# Shaping a helical minibinder against a phage XkdN-like protein

The starting design is a 90-residue minibinder that rests two of its helices against the target, a phage XkdN-like protein from the Terrabacteria group. The structures and the direction of every binding change come from computation, and no measurement has confirmed them.

Target sequence: MNKEQQKRLTLADVVAKKQAREKDAKKTQELNIGSYDMYILVKKLDDELFSYLNEKYKDDEMGMINRIVYECVVDPKLKDEKTQETLGITCEPSQIINETVKAVFPSVKERGGIATEILNLSDLAKGGVSVVQHIKN

Starting binder: NLIAAIIQLAIMFYDFMEQDDNDDDDIDDLIDQIEKIIRVLRDGDDDDDDDDGASQLLRAARELDDEAEKQELIRKLEKFLRALERRRRR

Predicted complex (target, then binder):
């Protein structure tokens, strides 16, 4: 009965979904940061980058949080050399990401909250494959 | 869901570790909270009496329904327990 309402995945559906994902990848969201009483702009974390970060940082949970923030905060421009110079970032190249993120968002709660919202925006805490068995009499 | 729980665990642990004035009682309280979460993951218990820093992590832990994800979160929780026990002995 309800099996007719489920659709088989076709190539046309794959193409349409791909195009929708590409459009959504450019979307930004405003997050209010209480310590500043201002908002920042964040973007979605793409699936390939998430997979890379999840493996690279599997035993460095704070490093993962800091990297998500660094990669996905669009404004302020954390990756911009002028921004880092203005913040006075003077550290080993391997620590630039952590020191930049900590300079702008010194609170663990802030950085964790921003990362959480980026993951929610990206639907990376959800998803999955289900067996086709929901439509039965 | 797993990554959300891992982030909440990291916030709880590292926010605690950044505080200068933690004593052995504070460390014991955090150990107790982590052990409670492990118990919930293993036994699937109810625990509406929790109220503060662990409540978001506990909420995320309750939403895990995949056993492999539960075991991974337990593994990370046990890692942080060992770090806390090492700190207390020093």
């Amino acid at each position: 009965m309800n099996k007719e309402q489920q659709k088989r995945l076709t190539l046309a559906d794959v193409v349409a979904k791909k195009q929708a994902r590409e459009k959504d990848a450019k979307k930004t969201q405003e997050l209010n940061i209480g310590s500043y009483d201002m908002y920042i702009l964040v973007k979605k974390l793409d699936d390939e980058l998430f997979s890379y970060l999840n493996e690279k940082y599997k035993d460095d949970e704070m490093g993962m949080i800091n990297r998500i923030v660094y990669e996905c905060v669009v404004d302020p421009k954390l990756k911009d050399e002028k921004t880092q110079e203005t913040l006075g970032i003077t550290c080993e190249p391997s620590q630039i990401i952590n020191e930049t993120v900590k300079a702008v968002f010194p609170s663990v709660k802030e950085r964790g909250g921003i990362a959480t919202e980026i993951l929610n925006l990206s639907d990376l805490a959800k998803g999955g494959v289900s067996v086709v068995q929901h439509i039965k009499n | 869901n797993l990554i959300a729980a891992i982030i909440q665990l990291a916030i709880m642990f590292y926010d605690f570790m950044e505080q200068d004035d933690n004593d052995d009682d504070d460390i014991d309280d955090l150990i107790d909270q982590i052990e409670k979460i492990i118990r919930v993951l293993r036994d699937g218990d109810d625990d509406d009496d929790d109220d503060d820093g662990a409540s978001q992590l506990l909420r995320a832990a309750r939403e895990l329904d995949d056993e492999a994800e539960k075991q991974e979160l337990i593994r990370k929780l046990e890692k942080f327990l060992r770090a806390l026990e090492r700190r207390r002995r020093r």

Binder helix 1 supplies mostly nonpolar contacts. Its I3 lies against target F50, I6 against E61, I7 against I65 and L119, I11 against K109 and G112, and Y14 against M62 and V108. Binder D15 forms a salt bridge with target K109.

Helix 4 is more polar at the interface. Binder R75 pairs with target D59, while binder K76 and K79 both pair with target E61 and hydrogen-bond to the backbone of K58 and D59, respectively.

Each candidate is built from and compared with the reference, the best design so far. All substitutions are in the binder.

## 1. What do K76->G and K79->R do?

They bring a large predicted loss. The candidate cannot be placed reliably on the target, so its contacts are unknown. Arginine keeps the charge at 79, but glycine gives up the side chain that pairs with target E61 and may also loosen helix 4.

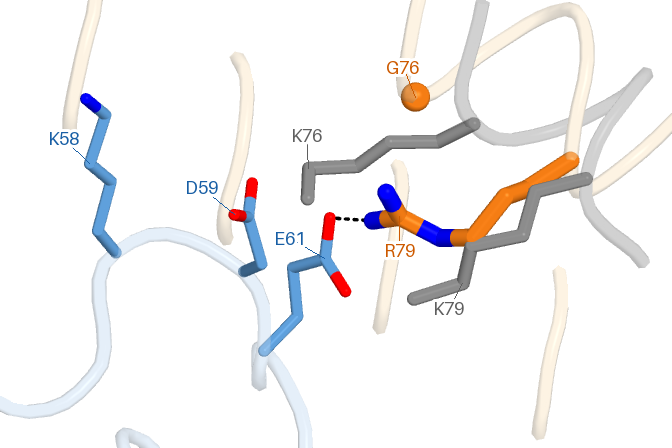
K76->G and K79->R near target K58, D59 and E61, with old side chains in gray, new ones in orange and target residues in blue. Dashes in these pictures mark polar contacts in a single prediction; some don't hold up in repeat predictions, and the text doesn't count them.

## 2. How do I6->Y and K76->L fare?

The calculation strongly disfavors them and finds no dependable binding mode. Leucine suits a helix but cannot form a salt bridge with target E61, and tyrosine adds bulk beside that same glutamate. Either could be responsible.

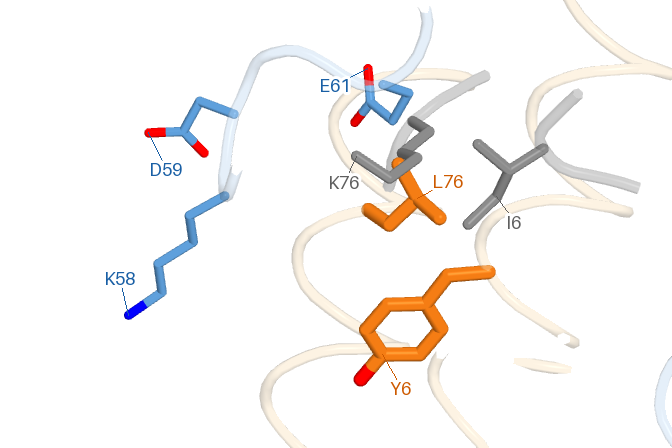
K76->L and I6->Y with target K58, D59 and E61.

## 3. What follows from I7->V, I11->V and D15->A?

A predicted loss follows. V7 still meets target I65 and L119, but V11 keeps only G112, and A15 touches K109 without a salt bridge. Binder I3 picks up target N54. Trimming three side chains together may leave helix 1 less snug.

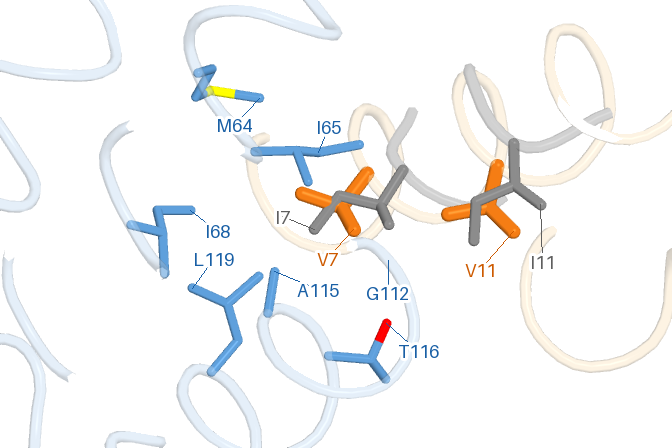
I7->V and I11->V among target M64, I65, I68, G112, A115, T116 and L119.

## 4. What about I7->Q, D15->S and K79->Y?

The predicted loss is large, and the model settles on no clear arrangement. Glutamine puts a polar amide where isoleucine met target I65 and L119, a plausible cost. The other substitutions remove salt bridges to target K109 and E61, so the blame cannot be assigned.

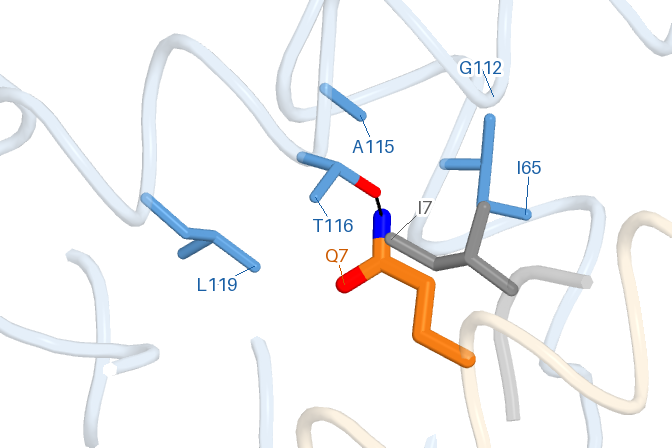
I7->Q with target I65, G112, A115, T116 and L119.

## 5. How does I7->V combine with K76->H and K79->H?

This set is heavily disfavored, with no trustworthy model of the complex. Histidine is shorter than lysine and mostly uncharged at neutral pH, so target E61 probably loses both of its lysine partners.

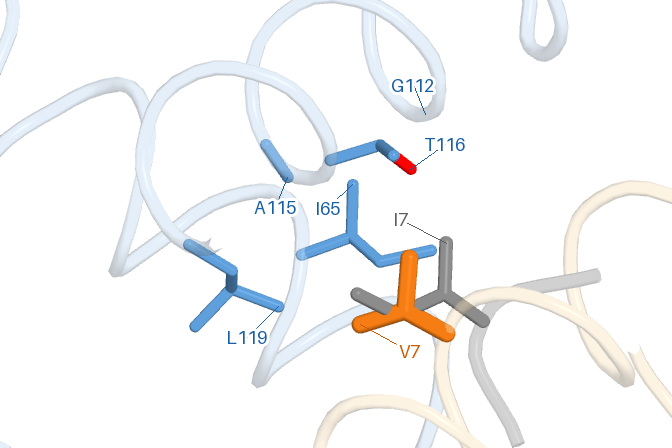
I7->V beside target I65, G112, A115, T116 and L119.

## 6. What comes of Y14->F and K79->Y?

The result is a predicted loss. F14 keeps the contacts with target M62 and V108, whereas Y79 gives up both the E61 salt bridge and the hydrogen bond to the D59 backbone. Binder K76 gains a salt bridge with D59. The contacts point toward position 79, although the missing hydroxyl at 14 could also matter.

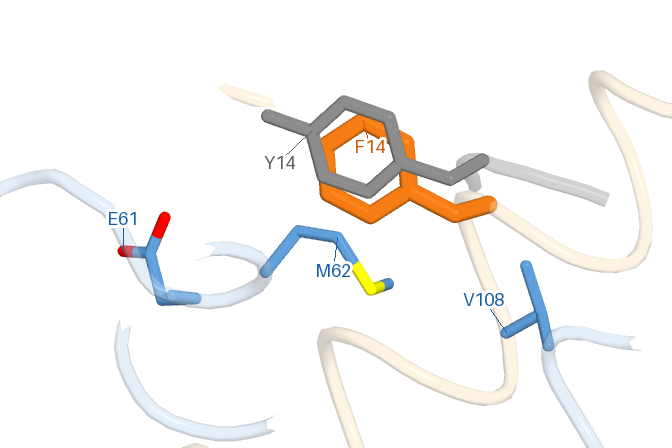
Y14->F with target E61, M62 and V108.

## 7. Where do A4->L, Q8->F and I11->V lead?

They lead to a predicted gain, and all three are carried into the new reference. L4 reaches target A125, where alanine made no lasting contact. F8 only grazes T116, as glutamine did, and V11 trades G112 for V108 while keeping K109. Extra nonpolar surface on helix 1 may help, but no substitution can be credited alone.

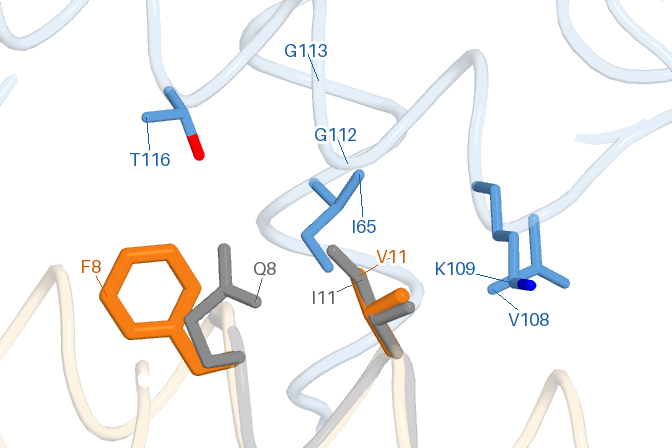
I11->V and Q8->F with target I65, V108, K109, G112, G113 and T116.

## 8. What is the effect of N1->M, D15->N and K76->W?

The calculation gives a large loss and leaves the binder's placement uncertain. In the reference, N1 makes a backbone hydrogen bond with target A125, D15 pairs with K109, and K76 engages K58 and E61. Neither asparagine nor tryptophan can preserve a salt bridge, and the bulky ring may fit poorly against the target's charged loop.

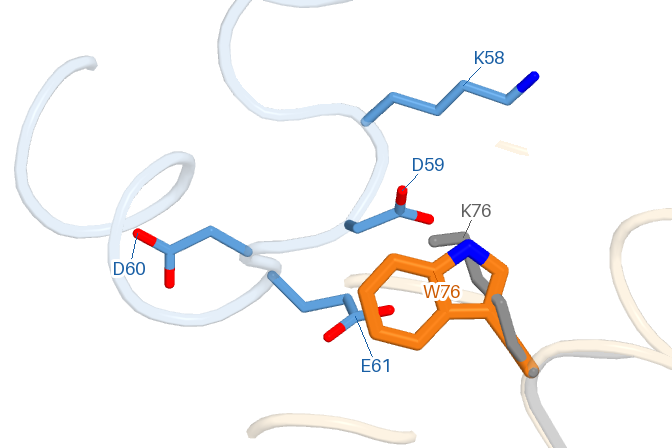
K76->W, laid onto the reference's pose, with target K58, D59, D60 and E61.

## 9. How are I3->M and V11->T received?

The calculation favors them, and both join the reference. Where I3 met target F50 and L119, the longer, flexible methionine also reaches L53 and M64, apparently filling this hydrophobic patch more fully. T11, similar in shape to valine, keeps V108 and exchanges K109 for G112.

Binder I6, I7 and F8 gain contacts with target M64, A115 and T116, respectively, while L4 leaves A125 and K79 loses its backbone hydrogen bond. Helix 1 seems to settle differently, and either substitution may contribute.

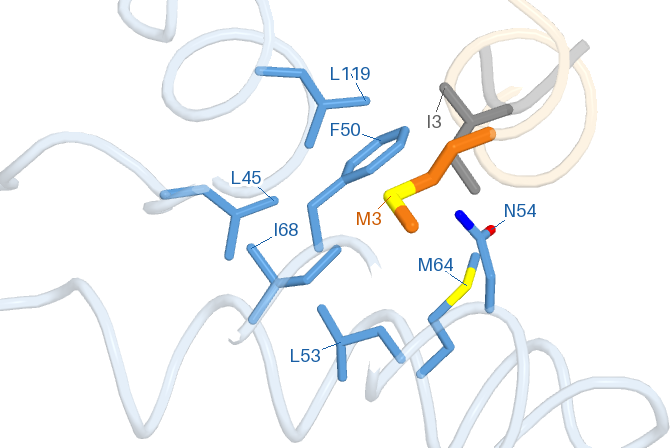
I3->M among target L45, F50, L53, N54, M64, I68 and L119.

## 10. What happens with D15->G, D49->S and G53->F?

The candidate is disfavored. G15 loses the salt bridge to target K109 and only brushes V108, while binder M3 slips from target L53. In the binder's loop, position 49 stays clear of the target and F53 skims K109. Replacing a flexible glycine might strain that loop, but the contacts do not single out a cause.

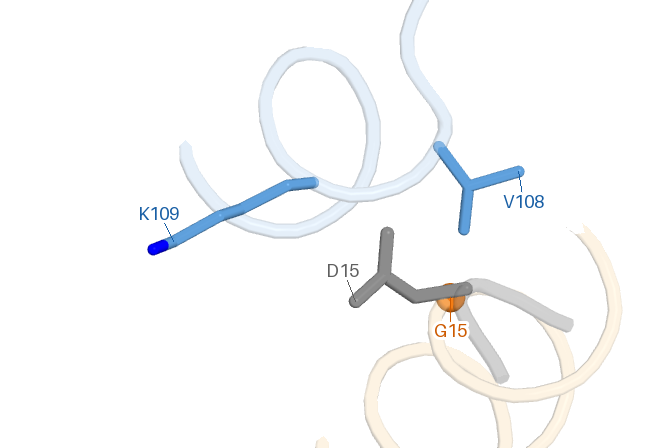
D15->G beside target V108 and K109.

## 11. What do N1->M, F8->Q and K76->N bring?

They bring a large predicted loss. M1 gains contact with target A125 and binder M3 with N54, but Q8 has little hold on T116. The short, neutral N76 loses the E61 salt bridge and the hydrogen bond to the K58 backbone. Binder F80 also leaves E61, and I7 leaves G112, suggesting that both helices sit less well.

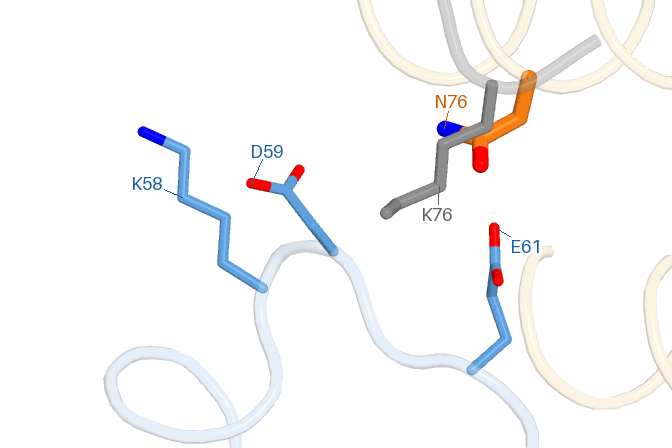
K76->N with target K58, D59 and E61.

## 12. How do D15->G and E67->P compare?

The prediction is essentially unchanged, and the reference stays. Position 67 has no stable target contact as either residue. G15 again gives up the K109 salt bridge, which therefore looks dispensable, perhaps because water competes for such pairs. This shifts suspicion in candidate 10 toward the loop substitutions.

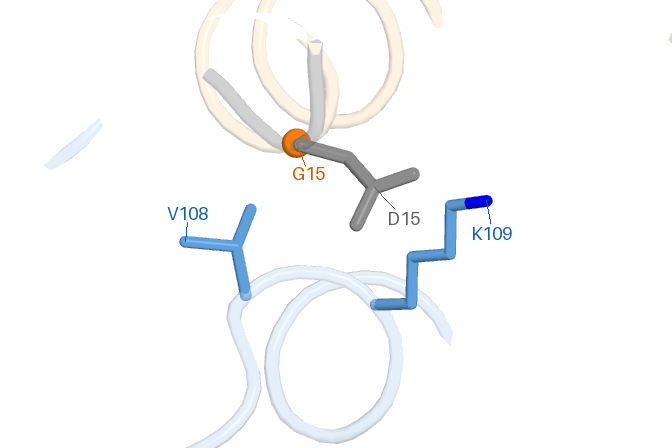
D15->G next to target V108 and K109.

## 13. What results from I7->V, R75->Y and K76->A?

The calculation disfavors the trio. V7 keeps target I65 and L119 but loses G112 and A115. Y75 and A76 retain only faint contact with D59 and E61, without the salt bridges or the backbone hydrogen bond. Removing R75 also relieves a like-charge approach to target K58, apparently too little to compensate.

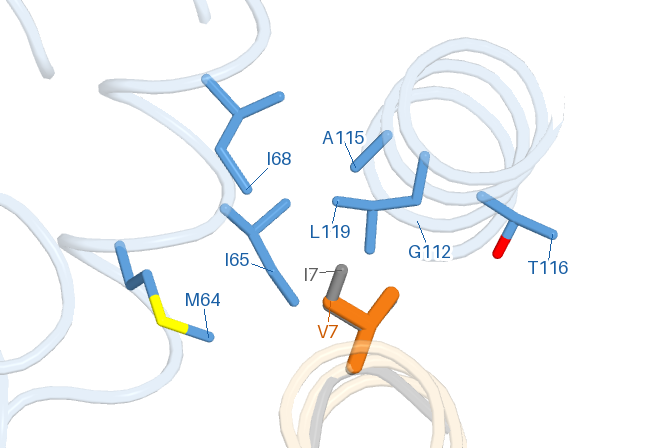
I7->V with target M64, I65, I68, G112, A115, T116 and L119.

## 14. What changes with T11->S and Y14->W?

Predicted binding shows a loss. Serine lacks threonine's methyl group and makes only glancing contact with target I65, V108 and G112. W14 meets M62 and V108 just as tyrosine did. Looser packing at 11 is a reasonable explanation, though the larger ring may share the cost.

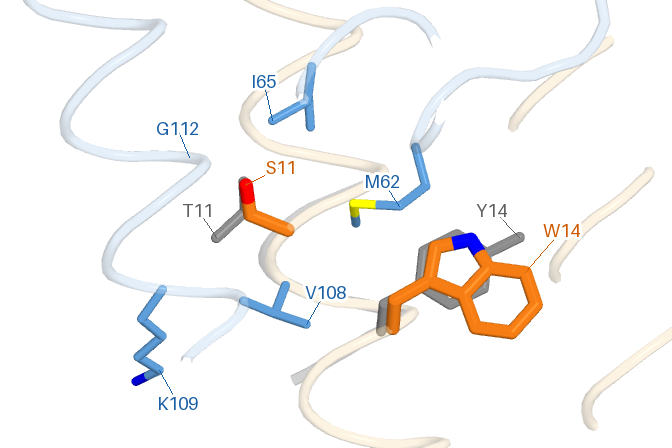
T11->S and Y14->W with target M62, I65, V108, K109 and G112.

## 15. How does the design respond to I7->V and F8->L?

Predicted binding holds about level, so neither is kept. V7 retains target I65, A115 and L119 while losing G112, and L8 touches T116 more lightly than phenylalanine. Slightly smaller nonpolar residues seem acceptable at both positions, so I7->V is unlikely to explain the earlier losses by itself.

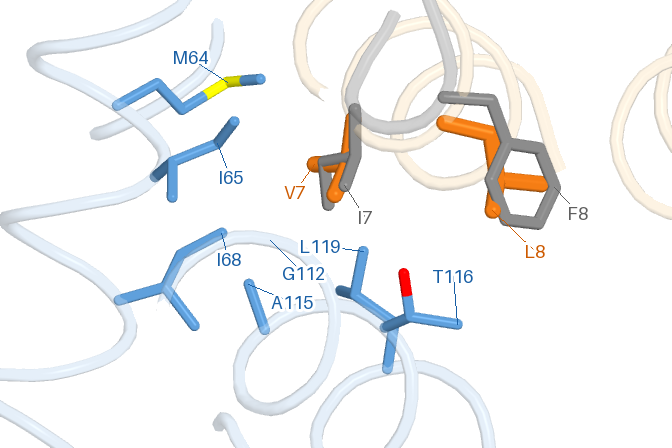
I7->V and F8->L with target M64, I65, I68, G112, A115, T116 and L119.

## 16. What about I7->V, T11->V and L81->I?

The calculation finds no real difference, and the reference stands. V7 keeps only target I65 and G112, V11 returns to V108 and K109, and binder M3 loses L53. Position 81 stays off the interface. Threonine's hydroxyl thus appears unnecessary, which indirectly points to methionine as the source of the gain in candidate 9.

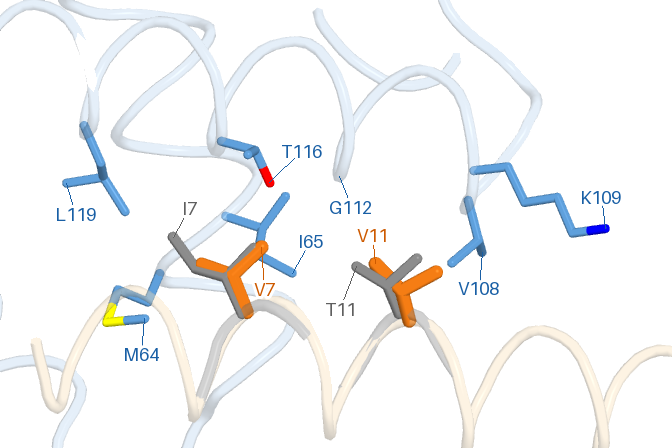
I7->V and T11->V with target M64, I65, V108, K109, G112, T116 and L119.

## 17. Where do I7->V, D15->G and E72->I leave the design?

They leave it roughly even in the prediction, and none is adopted. V7 holds target I65 and L119, G15 loses K109, and binder M3 again loses L53. I72 gives up a salt bridge with target K58, but binder R75 no longer crowds that lysine, so the electrostatic changes may offset each other.

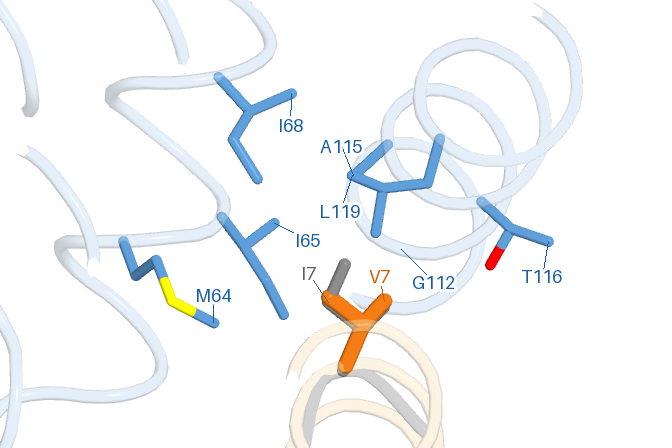
I7->V facing target M64, I65, I68, G112, A115, T116 and L119.

## What this target asks of a binder

The best design overall is candidate 9, which differs from the start by I3->M, A4->L, Q8->F and I11->T. Its interface is modelled with confidence, and it is predicted to bind better than the starting design.

Final binder: NLMLAIIFLATMFYDFMEQDDNDDDDIDDLIDQIEKIIRVLRDGDDDDDDDDGASQLLRAARELDDEAEKQELIRKLEKFLRALERRRRR

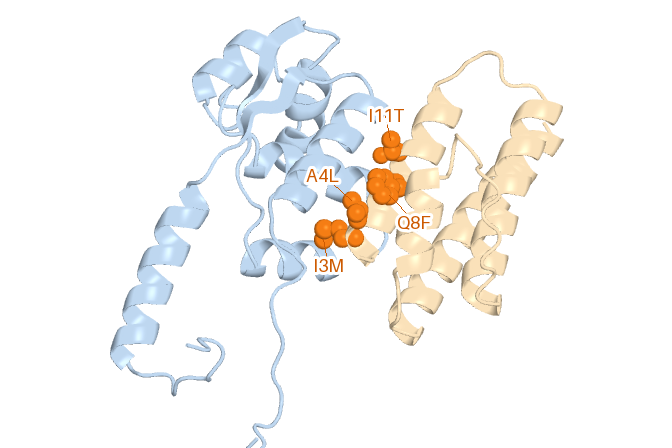
The final complex, with the target in pale blue, the binder in pale orange and side chains that differ from the start as orange spheres.

On binder helix 1, the predictions favor a largely nonpolar face. Methionine at 3 suits the patch around target F50, M64 and L119, and leucine at 4 covers T116 and L119. Position 7 takes isoleucine or valine against I65, and position 8 takes phenylalanine or leucine near T116. A small branched residue, threonine or valine, fits at 11 beside V108, with tyrosine at 14 against M62 and V108.

On helix 4, they favor positive charge facing target D59 and E61. Every candidate that replaces binder K76, K79 or R75 is disfavored, though always with other substitutions present, and the evidence is strongest for K76. The salt bridges from binder D15 and E72 appear optional.

The calculations argue against removing those lysines, even for histidine. More tentatively, they also discourage glutamine at 7, serine at 11 and other aromatic rings at 14.